Scientist: The target is a HigA family addiction module antidote protein from Pedobacter: MKRHNGPHINPGELLRDEVIQERGLTIEEGAILLGISTDELNKIYCGENLITKQIAIKISQVFGGNSELWIRIQNSFLNGATT

The starting nanobody, numbered sequentially along its chain, is: QVQLVESGGGLVQAGGSLRLSCAASGRTFNVLVIGWFRQAPGKEREIVGAIRLIDDSTYYADSVRGRVTISRDYAQNTVYLQMNSLKPEDTAVYYCAALDISDVRGGGRRDFFRYWGQGTQVTVSS

Predicted structure:
């Protein structure tokens, strides 16, 4: 049985591609906006670090949207990766 | 219509400390970020650090990480750059700059920081 009709979205890649790069922002500009280091943001992009609740709130403060959606996307991705 | 005025620059010996101030006035209610920048002679302007005004979260450039702290005084509408363990290579004109939230959410490319102060000189002697 097919698991789901859509892909499990990597939340770090979603942040990079659909939020930061879509606005023409560099990784440094994204880090400034989120109040985190470029190293931390790069690790989120690459999936090495999770999007914490605190970071999800910062994303929503700057770019809008629901901070809890980021957590739900992340949980879906992590569950898909284990199955 | 945001005005920024830097102060606190001067001459300091290597290893010393200095605190710069950025006083903001005008229509500041949409300012999302205050950043500190510097420009040494013959070099391009570079970021030193920044603070988000909604929650005081900070960003620091790698070249100064561990040596600078950005803070603010809400009553004075002022952002500070505390610099410690100063080196001759920190010699530069220091600027504060403000980012309006509309510049993040607007269409098309724009300068990331729209408003700039006139700068304050910091000179670090050996």
């Amino acid at each position: 049985m097919k698991r789901h009709n859509g892909p499990h979205i990597n939340p770090g890649e979603l942040l990079r591609d659909e939020v930061i790069q879509e606005r023409g922002l560099t990784i440094e500009e994204g880090a400034i906006l989120l109040g985190i280091s470029t190293d931390e943001l790069n690790k989120i992009y690459c999936g090495e670090n999770l999007i914490t609740k605190q970071i999800a709130i910062k994303i929503s403060q700057v770019f809008g949207g629901n901070s809890e959606l980021w957590i739900r996307i992340q949980n879906s991705f992590l569950n898909g990766a284990t199955t | 219509q945001v005005q920024l005025v830097e102060s606190g620059g001067g001459l300091v010996q290597a290893g010393g400390s200095l605190r710069l101030s950025c006083a903001a006035s005008g229509r500041t209610f949409n300012v999302l970020v205050i950043g500190w920048f510097r420009q040494a002679p013959g070099k391009e302007r570079e970021i030193v650090g920044a603070i988000r005004l909604i929650d005081d979260s900070t960003y620091y450039a790698d070249s100064v990480r561990g040596r600078v702290t950005i803070s603010r005084d809400y009553a004075q509408n002022t952002v500070y750059l505390q610099m410690n363990s100063l080196k001759p290579e920190d010699t530069a004109v220091y600027y504060c700059a403000a980012l309006d939230i509309s510049d993040v959410r607007g269409g098309g490319r724009r300068d990331f920081f729209r408003y700039w102060g006139q700068g304050t000189q910091v000179t670090v002697s050996s």

Colleague: However plausible they seem, the structures and binding effects here are all computed, not measured.

Scientist: The first candidate is D55→K, in the binder's CDR2, where the aspartate only grazes target K58 and Q61. What happens?

Colleague: It is far inferior by the score to the starting design, which remains the reference. No reliable pose emerges, but a lysine beside target K58 may bring charge repulsion.

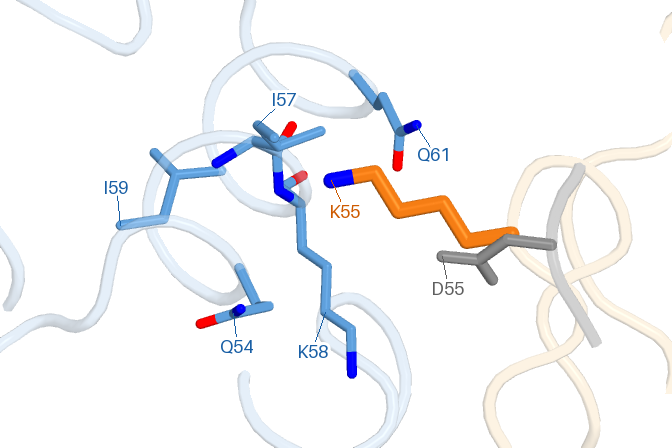
D55→K is laid onto the earlier design's pose near target K58 and Q61, with the old side chain gray, the new one orange and target residues blue. Here and below, any dashes link polar atoms that lie close in one sampled model; the discussion ignores those that don't recur across predictions.

Scientist: In CDR3, F113 brushes target I32. What does F113→E do?

Colleague: The modelled interaction gets weaker. The glutamate finds no lasting contact and the pose shifts, with binder L32 moving from target V62 to L33. A charge may be unwelcome beside this hydrophobic patch.

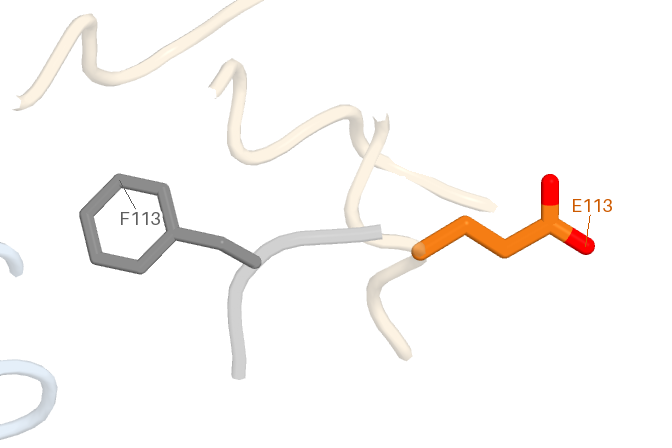
F113→E is shown with the old binder laid onto the new pose and no target residue close enough to draw.

Scientist: Y59 in CDR2 hydrogen-bonds to target E28 and rests against E28, A31 and I32. How about Y59→R?

Colleague: By the score it is much inferior, and the binder cannot be placed with confidence. Arginine could in principle pair with target E28, but it probably cannot replace the ring's packing.

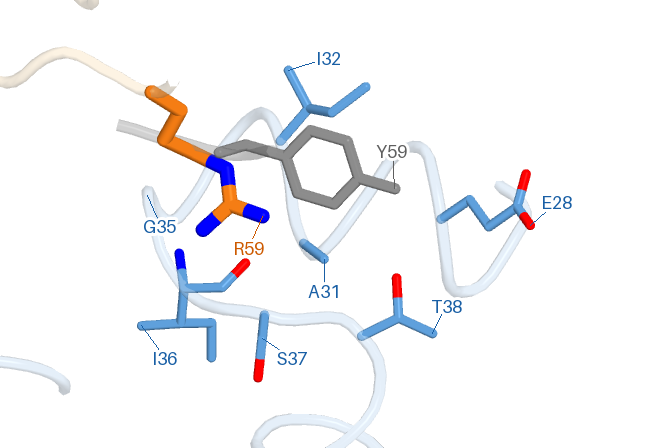
Y59→R is shown with target E28, A31 and I32.

Scientist: And L32→F, in CDR1, where the leucine lies against target V62?

Colleague: The modelled interaction gets stronger, and this becomes the reference. The phenylalanine still meets target V62, perhaps covering it more fully with its larger surface. Elsewhere, binder R109 gains a hydrogen bond to the backbone of target G24.

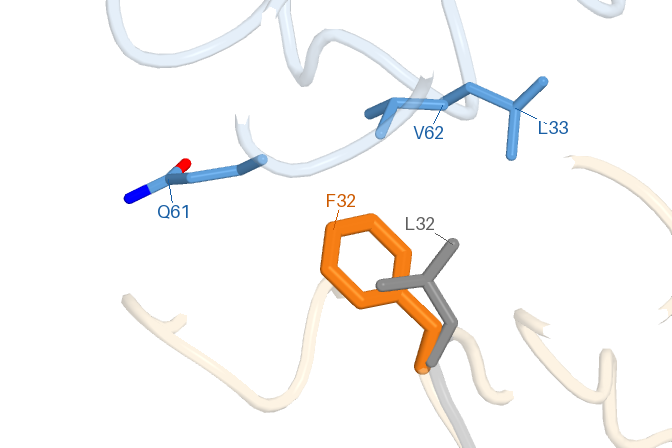
L32→F is shown with target L33, Q61 and V62.

Scientist: T58 in CDR2 has no consistent contact with the target. What comes of T58→L?

Colleague: It is superior by the score and is carried forward. The leucine lightly touches target G35 and I36, while binder R109 loses its hydrogen bond to target G24 and a salt bridge with E29. These contacts don't readily explain the gain.

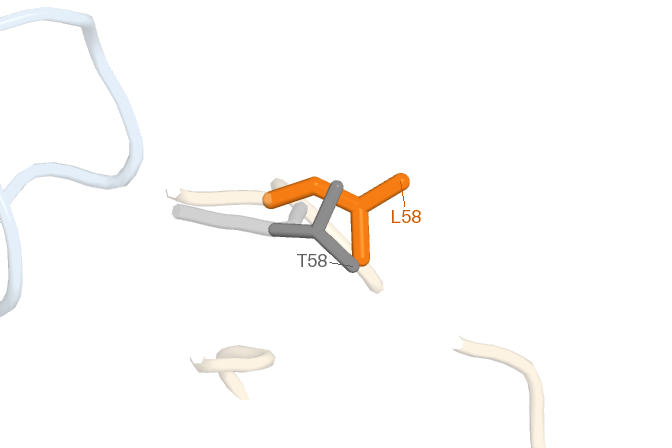
T58→L is shown with no target residue near enough to draw.

Scientist: In CDR2, R52 hydrogen-bonds to target Q61 and the L33 backbone, and lies along L34, G35 and K58. Binder S57 sits against target G35 and hydrogen-bonds to K58. What about R52→I + S57→Q?

Colleague: The modelled interaction gets much weaker, with no dependable pose. Losing those hydrogen bonds is a likely cause, though this candidate cannot separate the two substitutions.

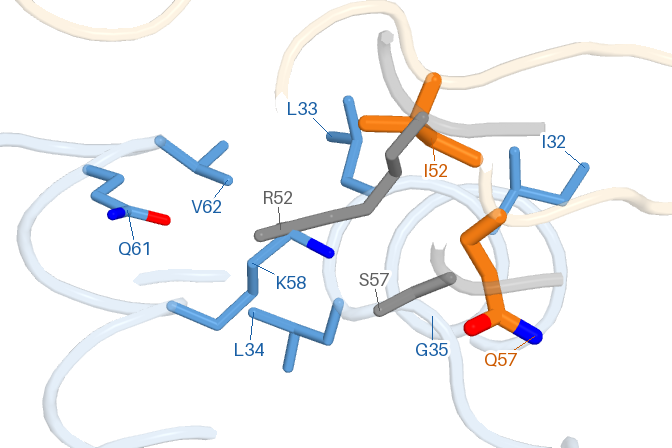
R52→I + S57→Q is shown with target L33, G35, K58 and Q61.

Scientist: What if Y59→E replaces the binder tyrosine that contacts target E28, A31 and I32?

Colleague: That candidate is far inferior by the score. The glutamate touches target I32 and S37 but makes no bond to E28, and binder S57 loses its bond to target K58. A missing ring and an acid near target E28 probably both hurt.

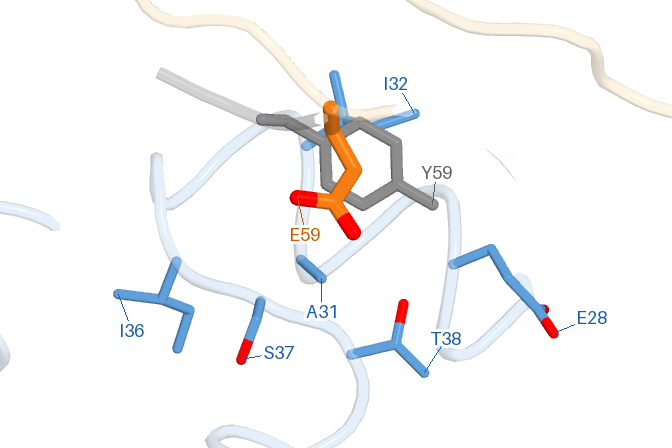
Y59→E is shown with target E28, I32 and S37.

Scientist: And Y59→P, replacing the same tyrosine on that target helix?

Colleague: The modelled interaction gets far weaker. Proline meets target I32 and G35, but binder S57 loses its contacts and framework I47 leaves target I32. All three replacements suggest that this site favors an aromatic ring with a hydrogen-bond donor.

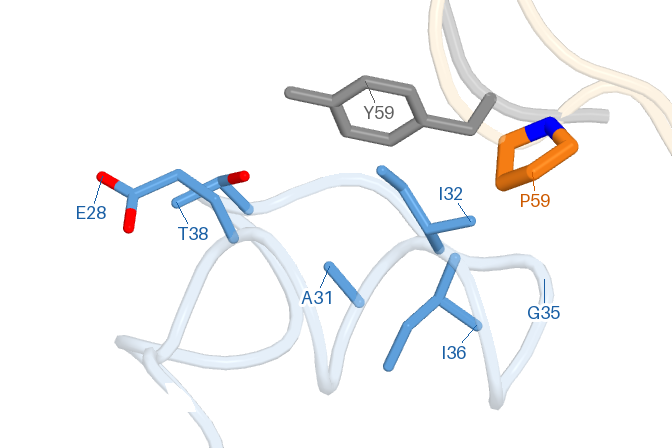
Y59→P is shown with target E28, I32 and G35.

Scientist: In CDR3, I101 rests on target V62, while D103 has no regular partner. How does I101→L + D103→V fare?

Colleague: Superior by the score, it becomes the reference. Binder L101 stays on target V62, and binder V103 has no regular partner either. Binder F113 now packs against target I32, while binder V104 leaves target L33. Leucine's shape or the removal of a charge might help, but neither substitution can be credited alone.

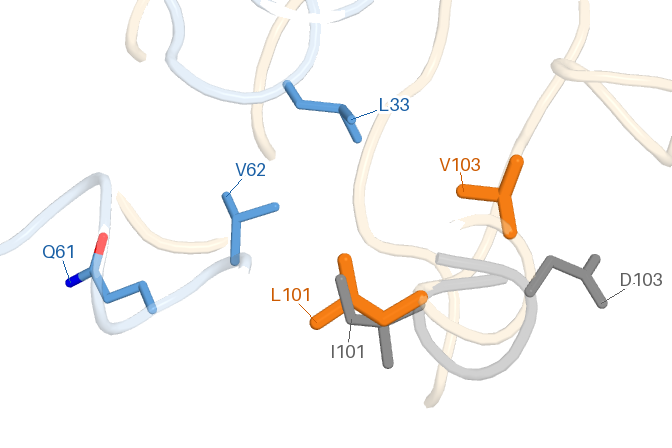
I101→L + D103→V is shown with target L33, Q61 and V62.

Scientist: Binder F32 lies against target V62. What does F32→L do in this reference?

Colleague: It makes the modelled interaction much weaker. The leucine holds no steady contact, and binder L101 also loses target V62. The ring may therefore help organize a small hydrophobic cluster around that valine.

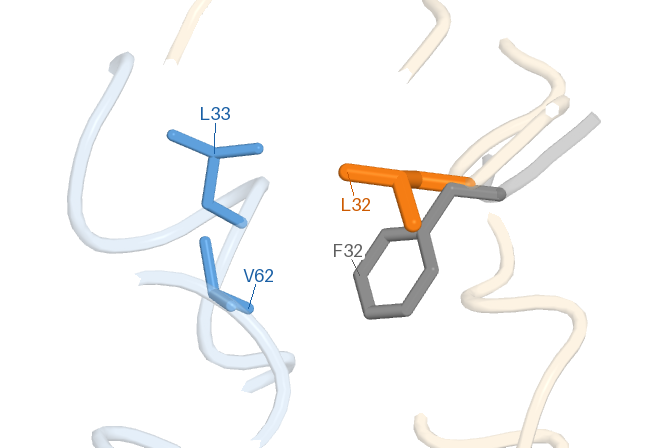
F32→L is shown with target L33 and V62.

Scientist: What about R52→V alone, replacing the binder arginine that bonds to target Q61 and the L33 backbone?

Colleague: By the score it is greatly inferior. Valine only skims target I32, L33 and G35, and a new salt bridge from binder D55 to target K58 doesn't compensate. The position seems to need arginine's reach and hydrogen-bond donors, which isoleucine also lacks.

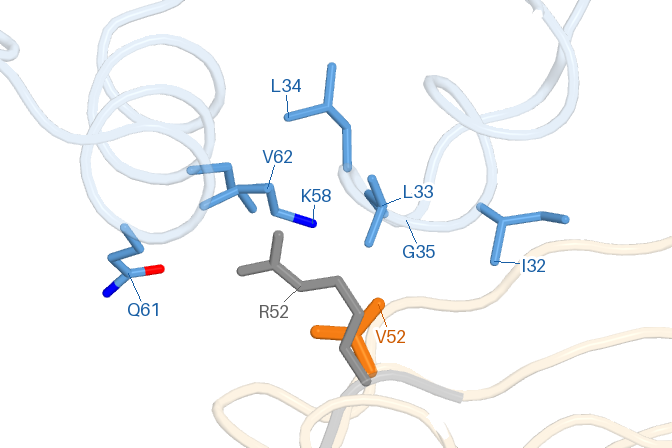
R52→V is shown with target I32, L33, G35 and Q61.

Scientist: F112 in CDR3 nestles among target L25, E29, I32 and L33. What follows from F112→H?

Colleague: The modelled interaction gets far weaker. Histidine keeps target L25 and hydrogen-bonds to the R23 backbone, but gives up the other contacts. Binder R52 also loses its bond to target Q61. A smaller, more polar ring probably suits this largely hydrophobic surface poorly.

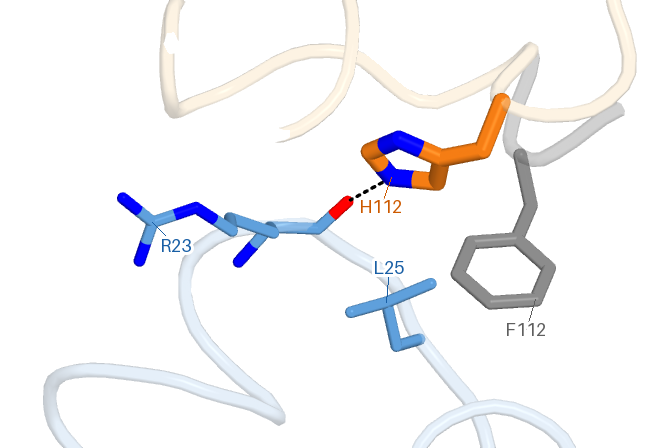
F112→H is shown near target R23 and L25, with the old binder laid onto the new pose.

Scientist: And L101→G, where the binder's leucine touches target V62?

Colleague: That is inferior by the score, and by a wide margin. Glycine makes no stable contact, although binder F32 gains one with target L33. Lost hydrophobic packing and a more flexible loop are both plausible reasons.

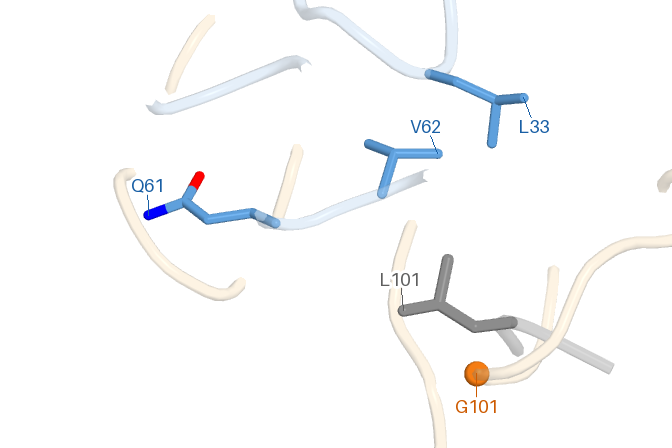
L101→G is shown with target L33, Q61 and V62.

Scientist: Binder S57 lies against target G35 and hydrogen-bonds to K58. How does S57→R compare?

Colleague: The modelled interaction gets much weaker, and no trustworthy pose is found. Arginine may be too bulky here, and its charge would sit near target K58. Size could also matter for the earlier glutamine, though that substitution never appears alone.

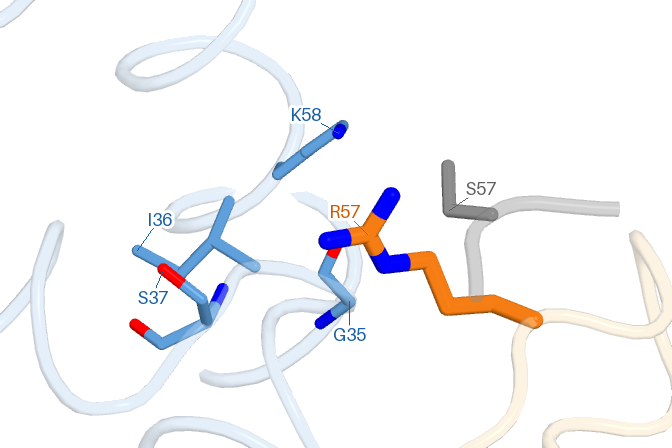
S57→R is shown with target G35, I36, S37 and K58.

Scientist: F32→Y adds a hydroxyl to the binder ring resting on target V62. What is the result?

Colleague: The candidate is inferior by the score. Tyrosine still touches target V62, so the contacts leave the drop unexplained. Its hydroxyl may be costly in nonpolar surroundings.

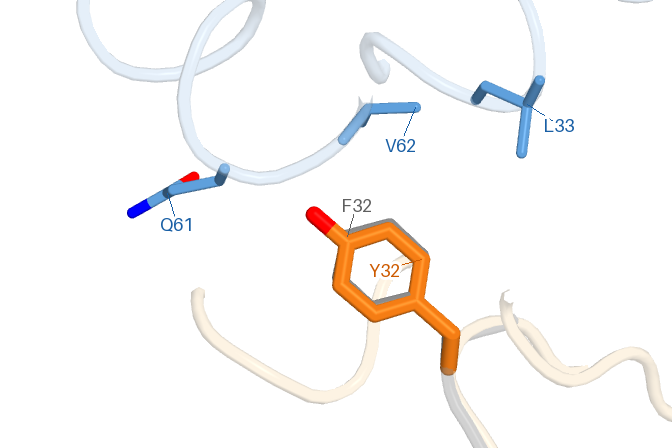
F32→Y is shown with target L33, Q61 and V62.

Scientist: In the current reference, binder R109 in CDR3 again hydrogen-bonds to the target G24 backbone and forms a salt bridge with E29. What about R109→H?

Colleague: The two are about level by the score, so the reference stays. Histidine keeps neither contact, which suggests that these bonds add little, perhaps because water competes for them.

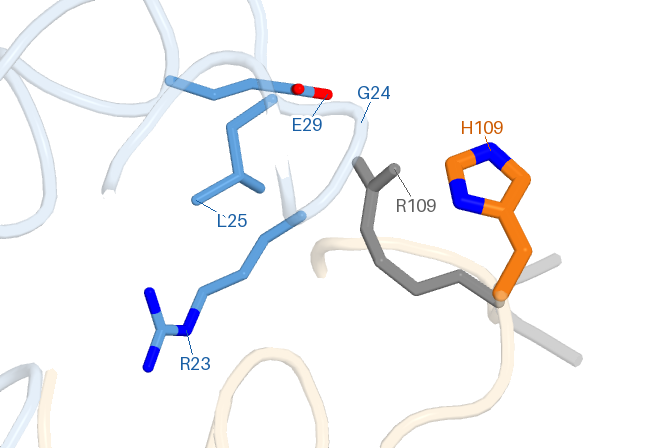
R109→H is shown with target R23, G24, L25 and E29.

Scientist: Which design is best overall?

Colleague: The one carrying L32→F + T58→L + I101→L + D103→V. It is far superior to the start by the score, and its interface is predicted with confidence. Its sequence is: QVQLVESGGGLVQAGGSLRLSCAASGRTFNVFVIGWFRQAPGKEREIVGAIRLIDDSLYYADSVRGRVTISRDYAQNTVYLQMNSLKPEDTAVYYCAALDLSVVRGGGRRDFFRYWGQGTQVTVSS

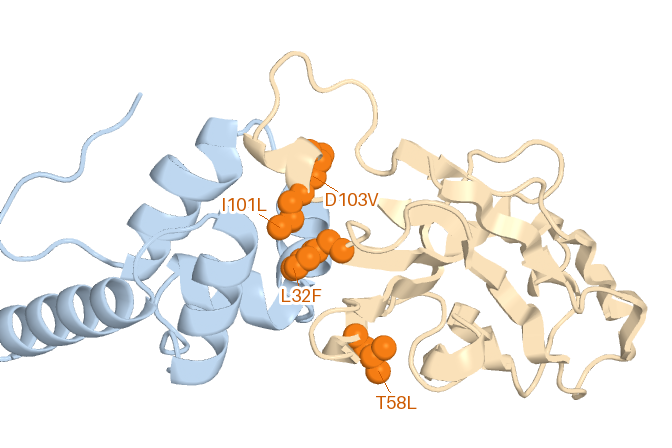
The whole final complex is shown with the target pale blue, the binder pale orange and the side chains that differ from the start as orange spheres.

Scientist: So what does this target want from a binder?

Colleague: The predictions favor hydrophobic side chains against its helices: binder F32 and L101 on target V62, and binder F112 among target L25, I32 and L33. They also favor specific hydrogen bonds from CDR2: a long R52 reaching target Q61 and the L33 backbone, a small S57 beside target K58, and an aromatic Y59 bonding to target E28. Binder L58 helps for unclear reasons, the contribution of binder V103 is unresolved, and binder position 109 tolerates histidine.

They disfavor positive charge at binder positions 55 and 57, near target K58, and glutamate at binder position 113. In the binder, they also argue against replacing R52 or Y59, shrinking F32 or L101, and putting more polar rings at 32 or 112.